Sequence changes in a nanobody against dTTP/UTP pyrophosphatase

The target is dTTP/UTP pyrophosphatase from Streptobacillus.

Target sequence: MKIYLASSSPRRKEILSMIINNFEIHVPKFDENEFNKKTNIKDPIELTLKLAEEKAVTAFNELKGIKDKLIISADTIVYFNKKIYGKGTNKEKSLKMLYELNNNVHEVITGVCIIYDDDIIKFTCKTKVYFANNSKETIEYYINNFSPFDKAGAYGIQDAGSILIEKIEGSYHNVMGLPIREVFNELRKIYEI

Starting nanobody, numbered sequentially along the chain: EVQLVESGGGLVQAGGSLRLFCAASGFTFGSTEMAWLRQAPGKRREWVATINPGGSTEYADSVKDRFTISRDNAKNTVSLQMNSLKPEDTAIYFCARVDRRTGDSVYIRYSYWGQGTQVTVSS

Co-folded model of the target and the binder:
């Protein structure tokens, strides 16, 4: 059996490596930005499941010449005040996102899709993240020194983003981008880890 | 032992109709959500329609208003009536069980596939 992580995220690679010694990276040729422009999906759970599924299915089909394959994909979003927070992309947008999340509780939702032997498993994991009441100086320090522009909500819990966080309720690894306990449990139903 | 057996596929002209059947055994069919999915050559298996135990239905946008999913709990069958068929509907059609849990976490699994039934729509 060949295991593929259908993600370019270094964080997801790191997390999966905690439980699996041998897997390969296969980044699917799926245009997430184009999908997000065309979709009318507003529900964060529905959106993360759909994006995770699209990535996994795309990777599965791109690997059609490989038999006995297992594909793992994920999509992670930050959800607050009925708004889905994507990547900050630049300093100005990232600061605005962090100011809005500051001193509030938001949800991090990761959708996961696993495909093996044509069986399709999709699930979500949700973690509440409590930002402390951070000064503007602290938020600017974080942005300026760690450049979290490629992360949903403009922060990463694994790096110095933890200085902004008072506590979490739920999975830490879900906030990083892959709910490792749930992934482990599903993989053990398929094969002996 | 769970078994799903699809039938009713064939060759049809564009604009025509077909009715697919799925015979189910080995589980409590009347309390189980069921789905139809399809796979065109070289493409991903895609969801087509779902029917819950109470008879509520949902359809992919590509087949909405042309396809109708139904179930007969007395006969343990799921059917897919396909009207106004297009060449892009050409695929192997599969019936599947849907294991769905909702709550704090959402979980959906499509499983227990049959061999599928081929639908070919000629232009």
């Amino acid at each position: 059996m060949k295991i593929y992580l259908a993600s370019s995220s270094p964080r997801r690679k790191e997390i999966l490596s905690m439980i699996i010694n041998n897997f390969e990276i296969h980044v699917p040729k799926f245009d997430e930005n184009e999908f997000n422009k065309k979709t009318n999906i507003k529900d964060p759970i529905e959106l993360t499941l759909k994006l995770a599924e699209e990535k996994a299915v795309t990777a599965f089909n791109e690997l059609k010449g490989i038999k006995d394959k297992l594909i793992i994909s994920a999509d992670t979003i930050v959800y607050f005040n009925k708004k889905i927070y994507g990547k900050g992309t630049n300093k100005e947008k990232s600061l605005k996102m962090l100011y809005e999340l500051n001193n509030n509780v938001h949800e991090v939702i990761t959708g996961v899709c696993i495909i093996y032997d044509d069986d399709i498993i999709k699930f979500t994991c949700k973690t509440k993240v409590y930002f402390a009441n951070n000064s503007k100086e602290t938020i600017e320090y974080y942005i300026n020194n760690f450049s979290p522009f490629d992360k949903a909500g403009a922060y990463g819990i694994q790096d110095a983003g933890s200085i902004l966080i008072e506590k979490i309720e739920g999975s830490y690894h879900n906030v990083m981008g892959l709910p490792i306990r749930e992934v482990f449990n599903e993989l053990r139903k398929i094969y002996e880890i | 032992e769970v078994q799903l057996v699809e039938s009713g596929g064939g060759l049809v002209q564009a604009g025509g109709s077909l009715r697919l059947f799925c015979a189910a055994s080995g589980f409590t069919f009347g309390s189980t959500e069921m789905a139809w999915l399809r796979q065109a050559p070289g493409k991903r298996r895609e969801w087509v329609a779902t029917i819950n135990p109470g008879g509520s239905t949902e359809y992919a946008d590509s087949v909405k208003d042309r396809f109708t999913i139904s179930r007969d709990n007395a006969k343990n069958t799921v059917s897919l009536q396909m009207n106004s068929l297009k060449p892009e509907d050409t695929a192997i059609y599969f019936c599947a069980r849907v294991d769905r849990r909702t709550g704090d976490s959402v979980y959906i699994r499509y499983s227990y596939w049959g061999q599928g039934t081929q639908v070919t729509v000629s232009s």

All structures and binding effects here are computed predictions, not experimental measurements.

1. The S105L and I108F variant is predicted to bind far worse than its parent, the starting design. In the parent's CDR3 loop, Ser105 hydrogen bonds to the backbone of target Thr124, while Ile108 lies against target Lys122 and pairs with its backbone. The variant cannot be placed reliably. Larger side chains may crowd this target strand, but neither change can be blamed alone.

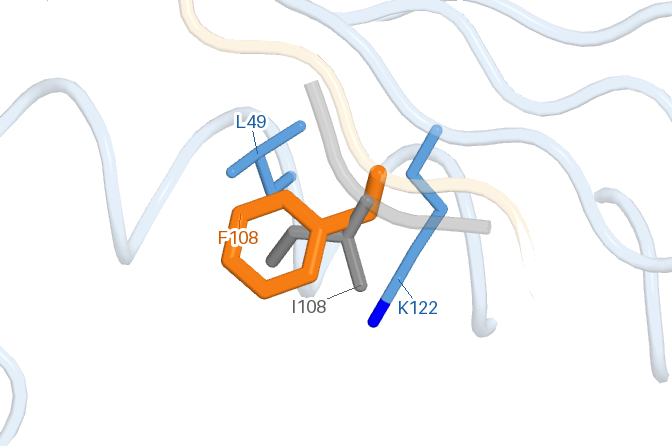
I108F near target Leu49 and Lys122, with the old side chain gray, the new one orange and target residues blue. In every panel, a dashed line is a polar contact in that particular model; the text follows the consensus of the predictions, so the two can differ.

2. What Y107W does to predicted binding is essentially nothing. Binder Tyr107, in CDR3, rests on target Ile121, Phe123 and Glu186. Tryptophan covers the same residues and adds a hydrogen bond to Glu186, so either large aromatic ring seems to suit this patch. The parent is retained.

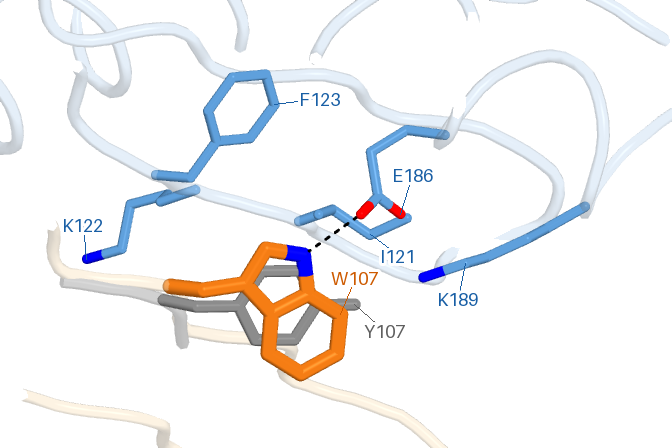
Y107W among target Ile121, Phe123, Glu186 and Lys189.

3. S105M with R109Q appears highly detrimental to modelled binding. Methionine lacks the hydroxyl that binder Ser105 offers target Thr124, and glutamine lacks the charge with which CDR3 Arg109 forms a salt bridge to target Asp119. Either loss could matter, but no dependable complex emerges, and both changes are dropped.

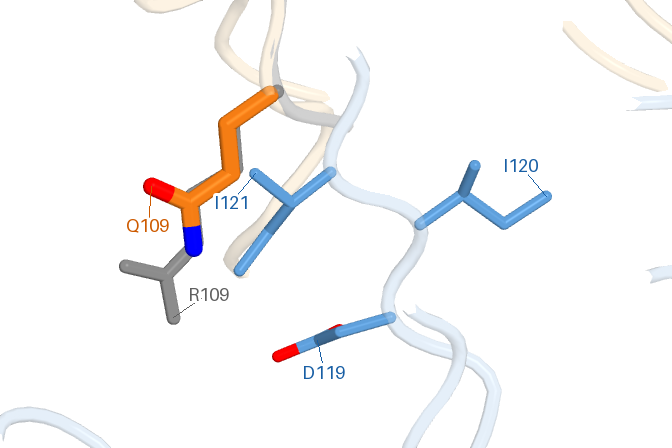
R109Q beside target Asp119, Ile120 and Ile121.

4. Predicted binding after Y110W is far worse than that of the parent, which stays. CDR3 Tyr110 makes a backbone hydrogen bond with the backbone of target Ile120. Tryptophan could in principle do the same, so its bulk may be the obstacle, though the variant's placement is too uncertain to tell.

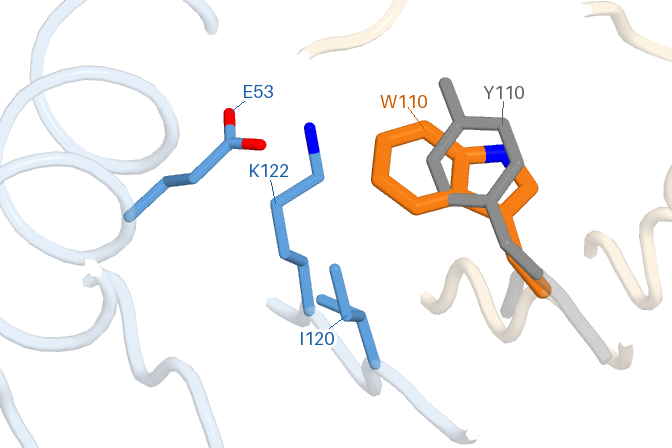
Y110W near target Glu53, Ile120 and Lys122.

5. D104G weakens predicted binding and is not kept. CDR3 Asp104 only grazes target Lys126, and the variant has no trustworthy pose, so contacts explain little. Glycine may loosen the loop or remove a weak attraction to the lysine.

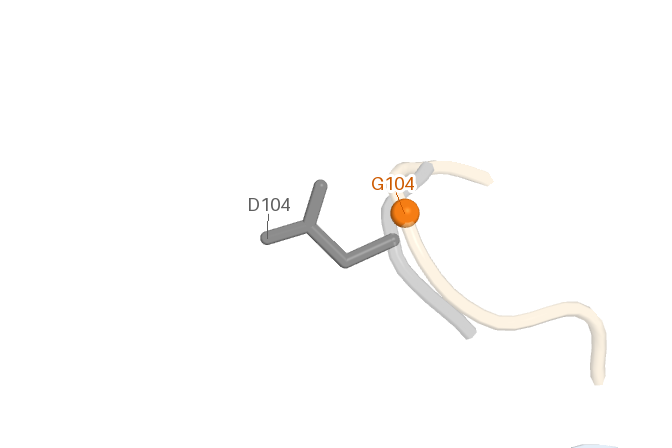
D104G, with no target residue close enough to be drawn.

6. The V106Q variant is expected to bind far worse and is discarded. CDR3 Val106 nestles against target Ile45 and Leu49 while its backbone bonds to target Thr124. Glutamine yields no reliable model, plausibly because a longer, polar side chain is a poor match for these hydrophobic helix residues.

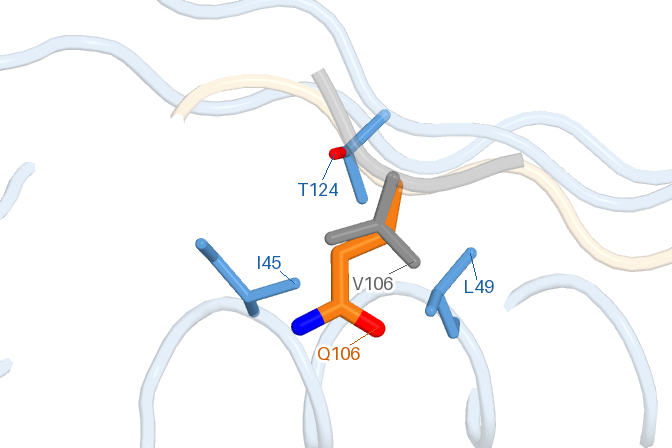
V106Q with target Ile45, Leu49 and Thr124.

7. The predicted effect of Y110V is to improve binding, and this variant becomes the parent. Valine keeps the backbone bond to target Ile120. Binder Asp104 gains a salt bridge to target Lys126, and binder Tyr112 settles against target Asp118. Framework Arg45 and Trp113 stop packing there, and binder Ser105 loses its bond to target Thr124. Given the result with tryptophan, a small, beta-branched residue that favors an extended backbone may fit best.

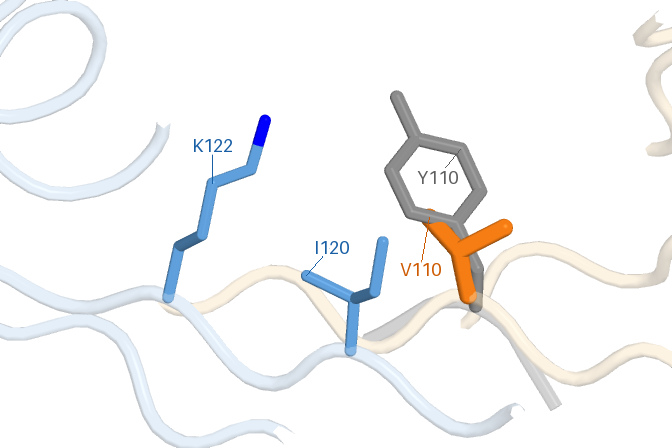
Y110V beside target Ile120 and Lys122.

8. D104E appears inconsequential for computed binding, so the parent stays. The salt bridge to target Lys126 disappears, leaving the longer glutamate just brushing that residue and target Ile45, while binder Ser105 regains its bond to target Thr124. These effects may cancel, or both may be minor.

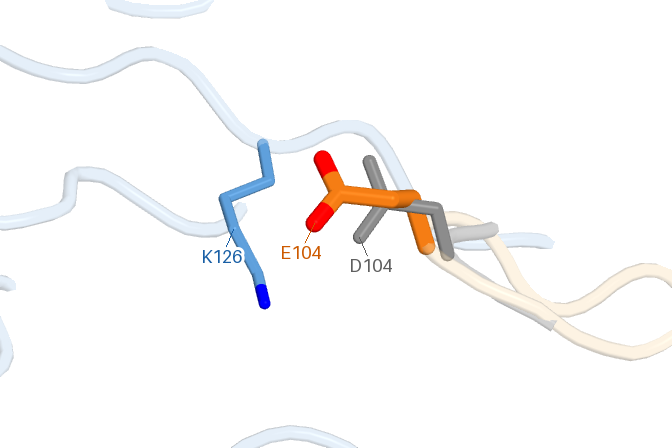
D104E near target Lys126.

9. Modelled binding after R109M is far below that of the parent, and arginine stays. Methionine still leans on target Ile121 but cannot form the salt bridge to target Asp119. Binder Asp104 also loses its bridge, although binder Ser105 recovers its hydrogen bond. Hydrophobic packing alone seems insufficient at position 109.

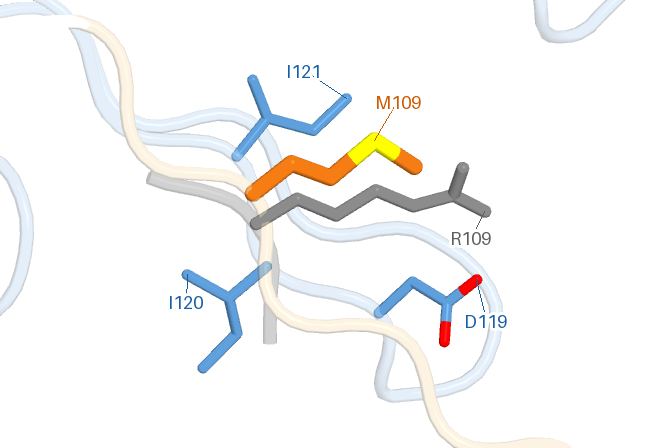
R109M with target Asp119, Ile120 and Ile121.

10. Y107D greatly weakens predicted binding and is rejected. In this parent, binder Tyr107 covers target Ile121, Phe123 and Glu186 and hydrogen bonds to the glutamate. The variant finds no convincing pose. Aspartate probably leaves the hydrophobic surface uncovered while bringing a repelling charge toward Glu186.

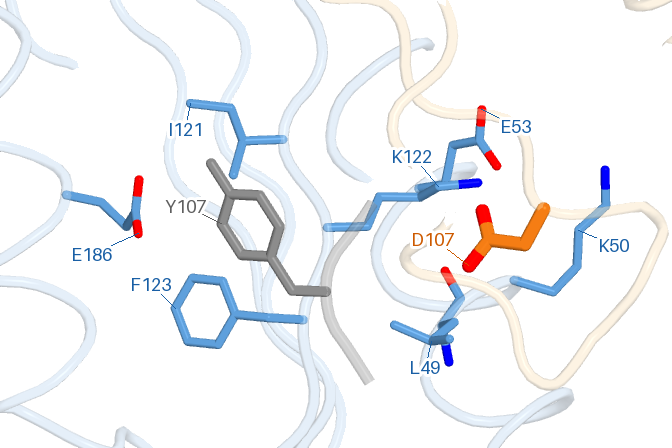
Y107D laid onto the parent's pose, with target residues including Ile121, Phe123 and Glu186.

11. The S111R variant is predicted to bind better and becomes the parent. CDR3 Ser111 hardly reaches target Asp119, whereas arginine lies against it. Binder Tyr112 gains a backbone pairing with target Asp118, and binder Tyr107 a hydrogen bond to target Lys189. A long, positive side chain plausibly suits this acidic spot, although Arg111 forms no modelled salt bridge.

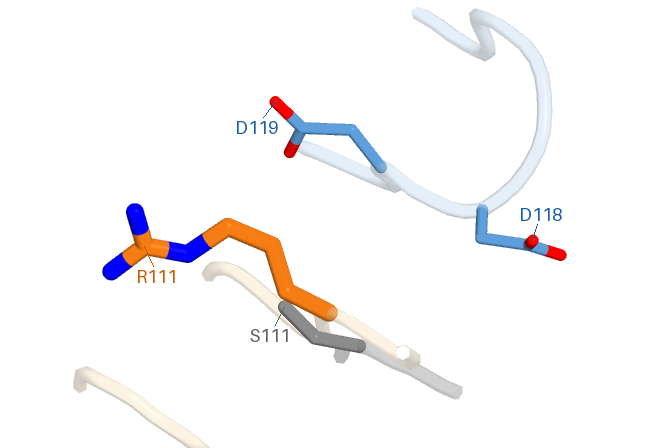
S111R beside target Asp118 and Asp119.

12. What S105N and Y107W together do to predicted binding is improve it, and both are carried forward. Binder Ser105 only skims target Thr124, but asparagine contacts target Thr124 and Cys125 and hydrogen bonds to the backbone of target Lys126. Tryptophan keeps tyrosine's packing and its bond to target Glu186, but not the bond to target Lys189. Framework Arg44 loses a hydrogen bond to target Thr58. Y107W was neutral on an earlier parent, but neither change is tested alone on this one, so the credit belongs to the pair.

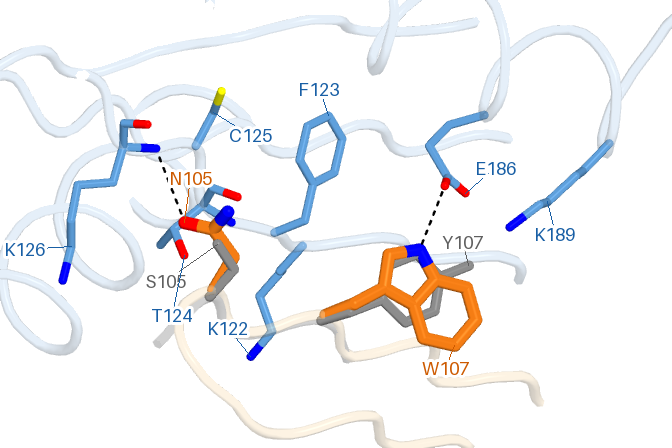
Y107W and S105N with target Phe123, Thr124, Cys125, Lys126 and Glu186.

13. D104Y with R111K appears severely detrimental to predicted binding, and neither is kept. Where binder Asp104 makes only glancing contact in this parent, tyrosine rests on target Lys126 and bonds to it through its own backbone. Binder Lys111 keeps arginine's contact with target Asp119 and adds a salt bridge. These apparently favorable contacts do not explain the result.

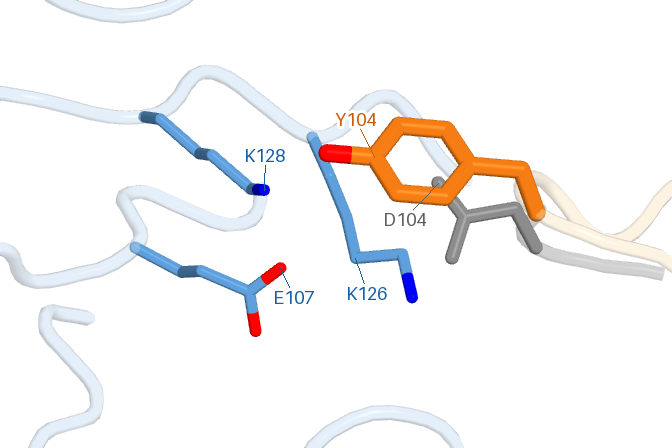
D104Y near target Glu107, Lys126 and Lys128.

14. Computed binding after R109I is far worse than that of the parent, which stands. Isoleucine touches target Ile121 but gives up the salt bridge to target Asp119. Binder Trp107 also loses contact with Ile121, and binder Tyr112 loses its backbone bond to target Asp118. As with methionine, the missing charge is a likely cause.

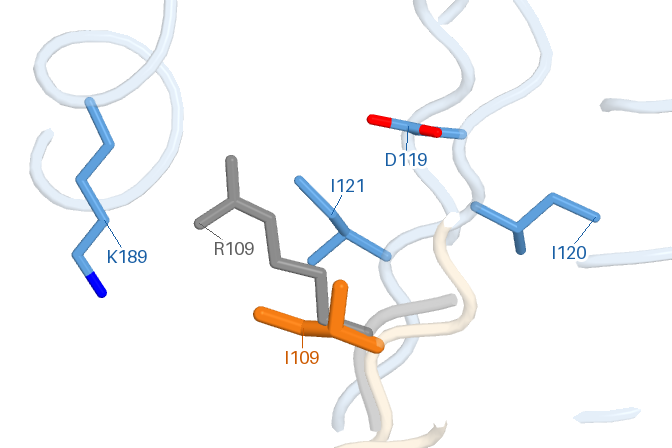
R109I among target Asp119, Ile120, Ile121 and Lys189.

15. R111N with Y112N sharply weakens modelled binding, and both are dropped. Binder Asn111 still meets target Asp119, though without arginine's charge. CDR3 Asn112 scarcely reaches target Asp118, losing tyrosine's packing and backbone bond. This end of the loop may be less well anchored, but the changes cannot be separated.

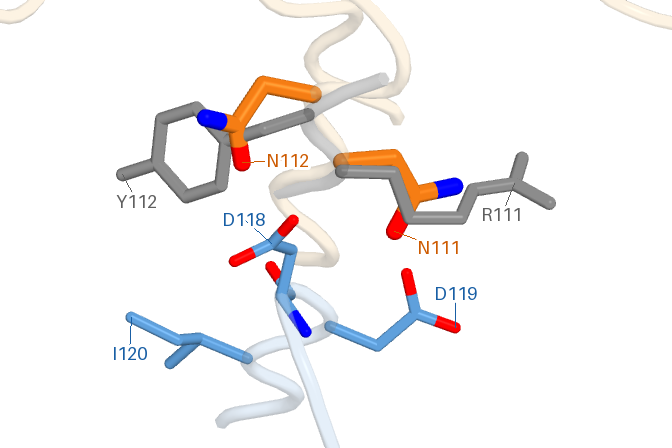
R111N and Y112N beside target Asp118, Asp119 and Ile120.

16. The W107H variant is predicted to bind far worse, so tryptophan stays. Histidine retains the contact with target Phe123 and the bond to target Glu186 but no longer packs against target Ile121. Binder Tyr112 trades its backbone pairing with target Asp118 for a bond to target Asp119. Gains elsewhere, including a salt bridge from binder Arg109 to Glu186, do not compensate. The smaller, more polar ring probably covers too little of the hydrophobic patch.

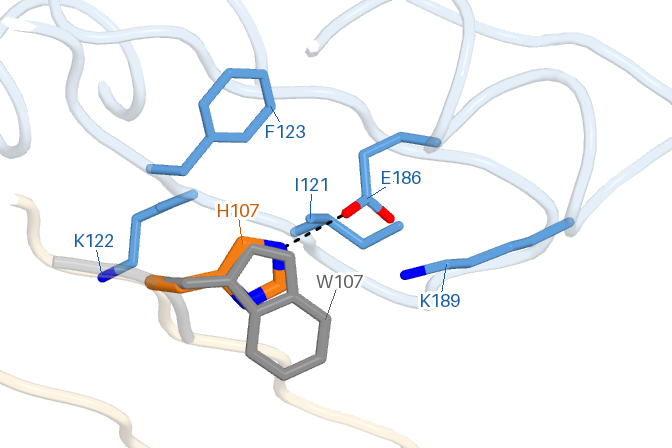
W107H among target Ile121, Phe123, Glu186 and Lys189.

The best design is variant 12, which carries S105N, Y107W, Y110V and S111R. It is predicted to bind far better than the starting nanobody, and its interface is modelled with confidence.

Final sequence: EVQLVESGGGLVQAGGSLRLFCAASGFTFGSTEMAWLRQAPGKRREWVATINPGGSTEYADSVKDRFTISRDNAKNTVSLQMNSLKPEDTAIYFCARVDRRTGDNVWIRVRYWGQGTQVTVSS

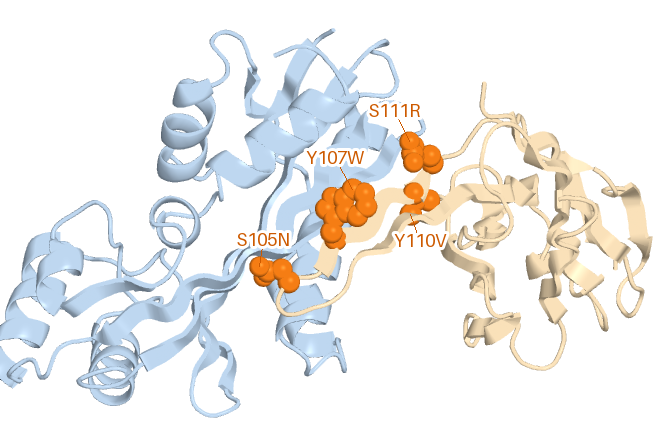
The whole final complex, with the target pale blue, the binder pale orange and side chains that differ from the start as orange spheres.

The predictions favor a CDR3 that runs alongside the target's strand, with binder Val106, Ile108, Val110 and Tyr112 pairing backbone to backbone with target Thr124, Lys122, Ile120 and Asp118, respectively. Framework Arg44 adds a salt bridge to target Glu54, though its contribution is untested.

Along the loop, they favor a compact hydrophobic residue at 106 against target Ile45 and Leu49, and tryptophan or tyrosine at 107 across target Ile121, Phe123 and Glu186. Arginine is preferred at 109 and 111, facing target Asp119, and valine is preferred to an aromatic ring at 110. Asparagine at 105 and tyrosine at 112 also fit, although the evidence for each comes from paired changes.

The predictions argue against glycine at binder position 104, glutamine at 106, small polar or acidic residues at 107, loss of positive charge at 109 and extra bulk at 110. They also disfavor D104Y combined with R111K, so added contacts alone are no reason to keep a change.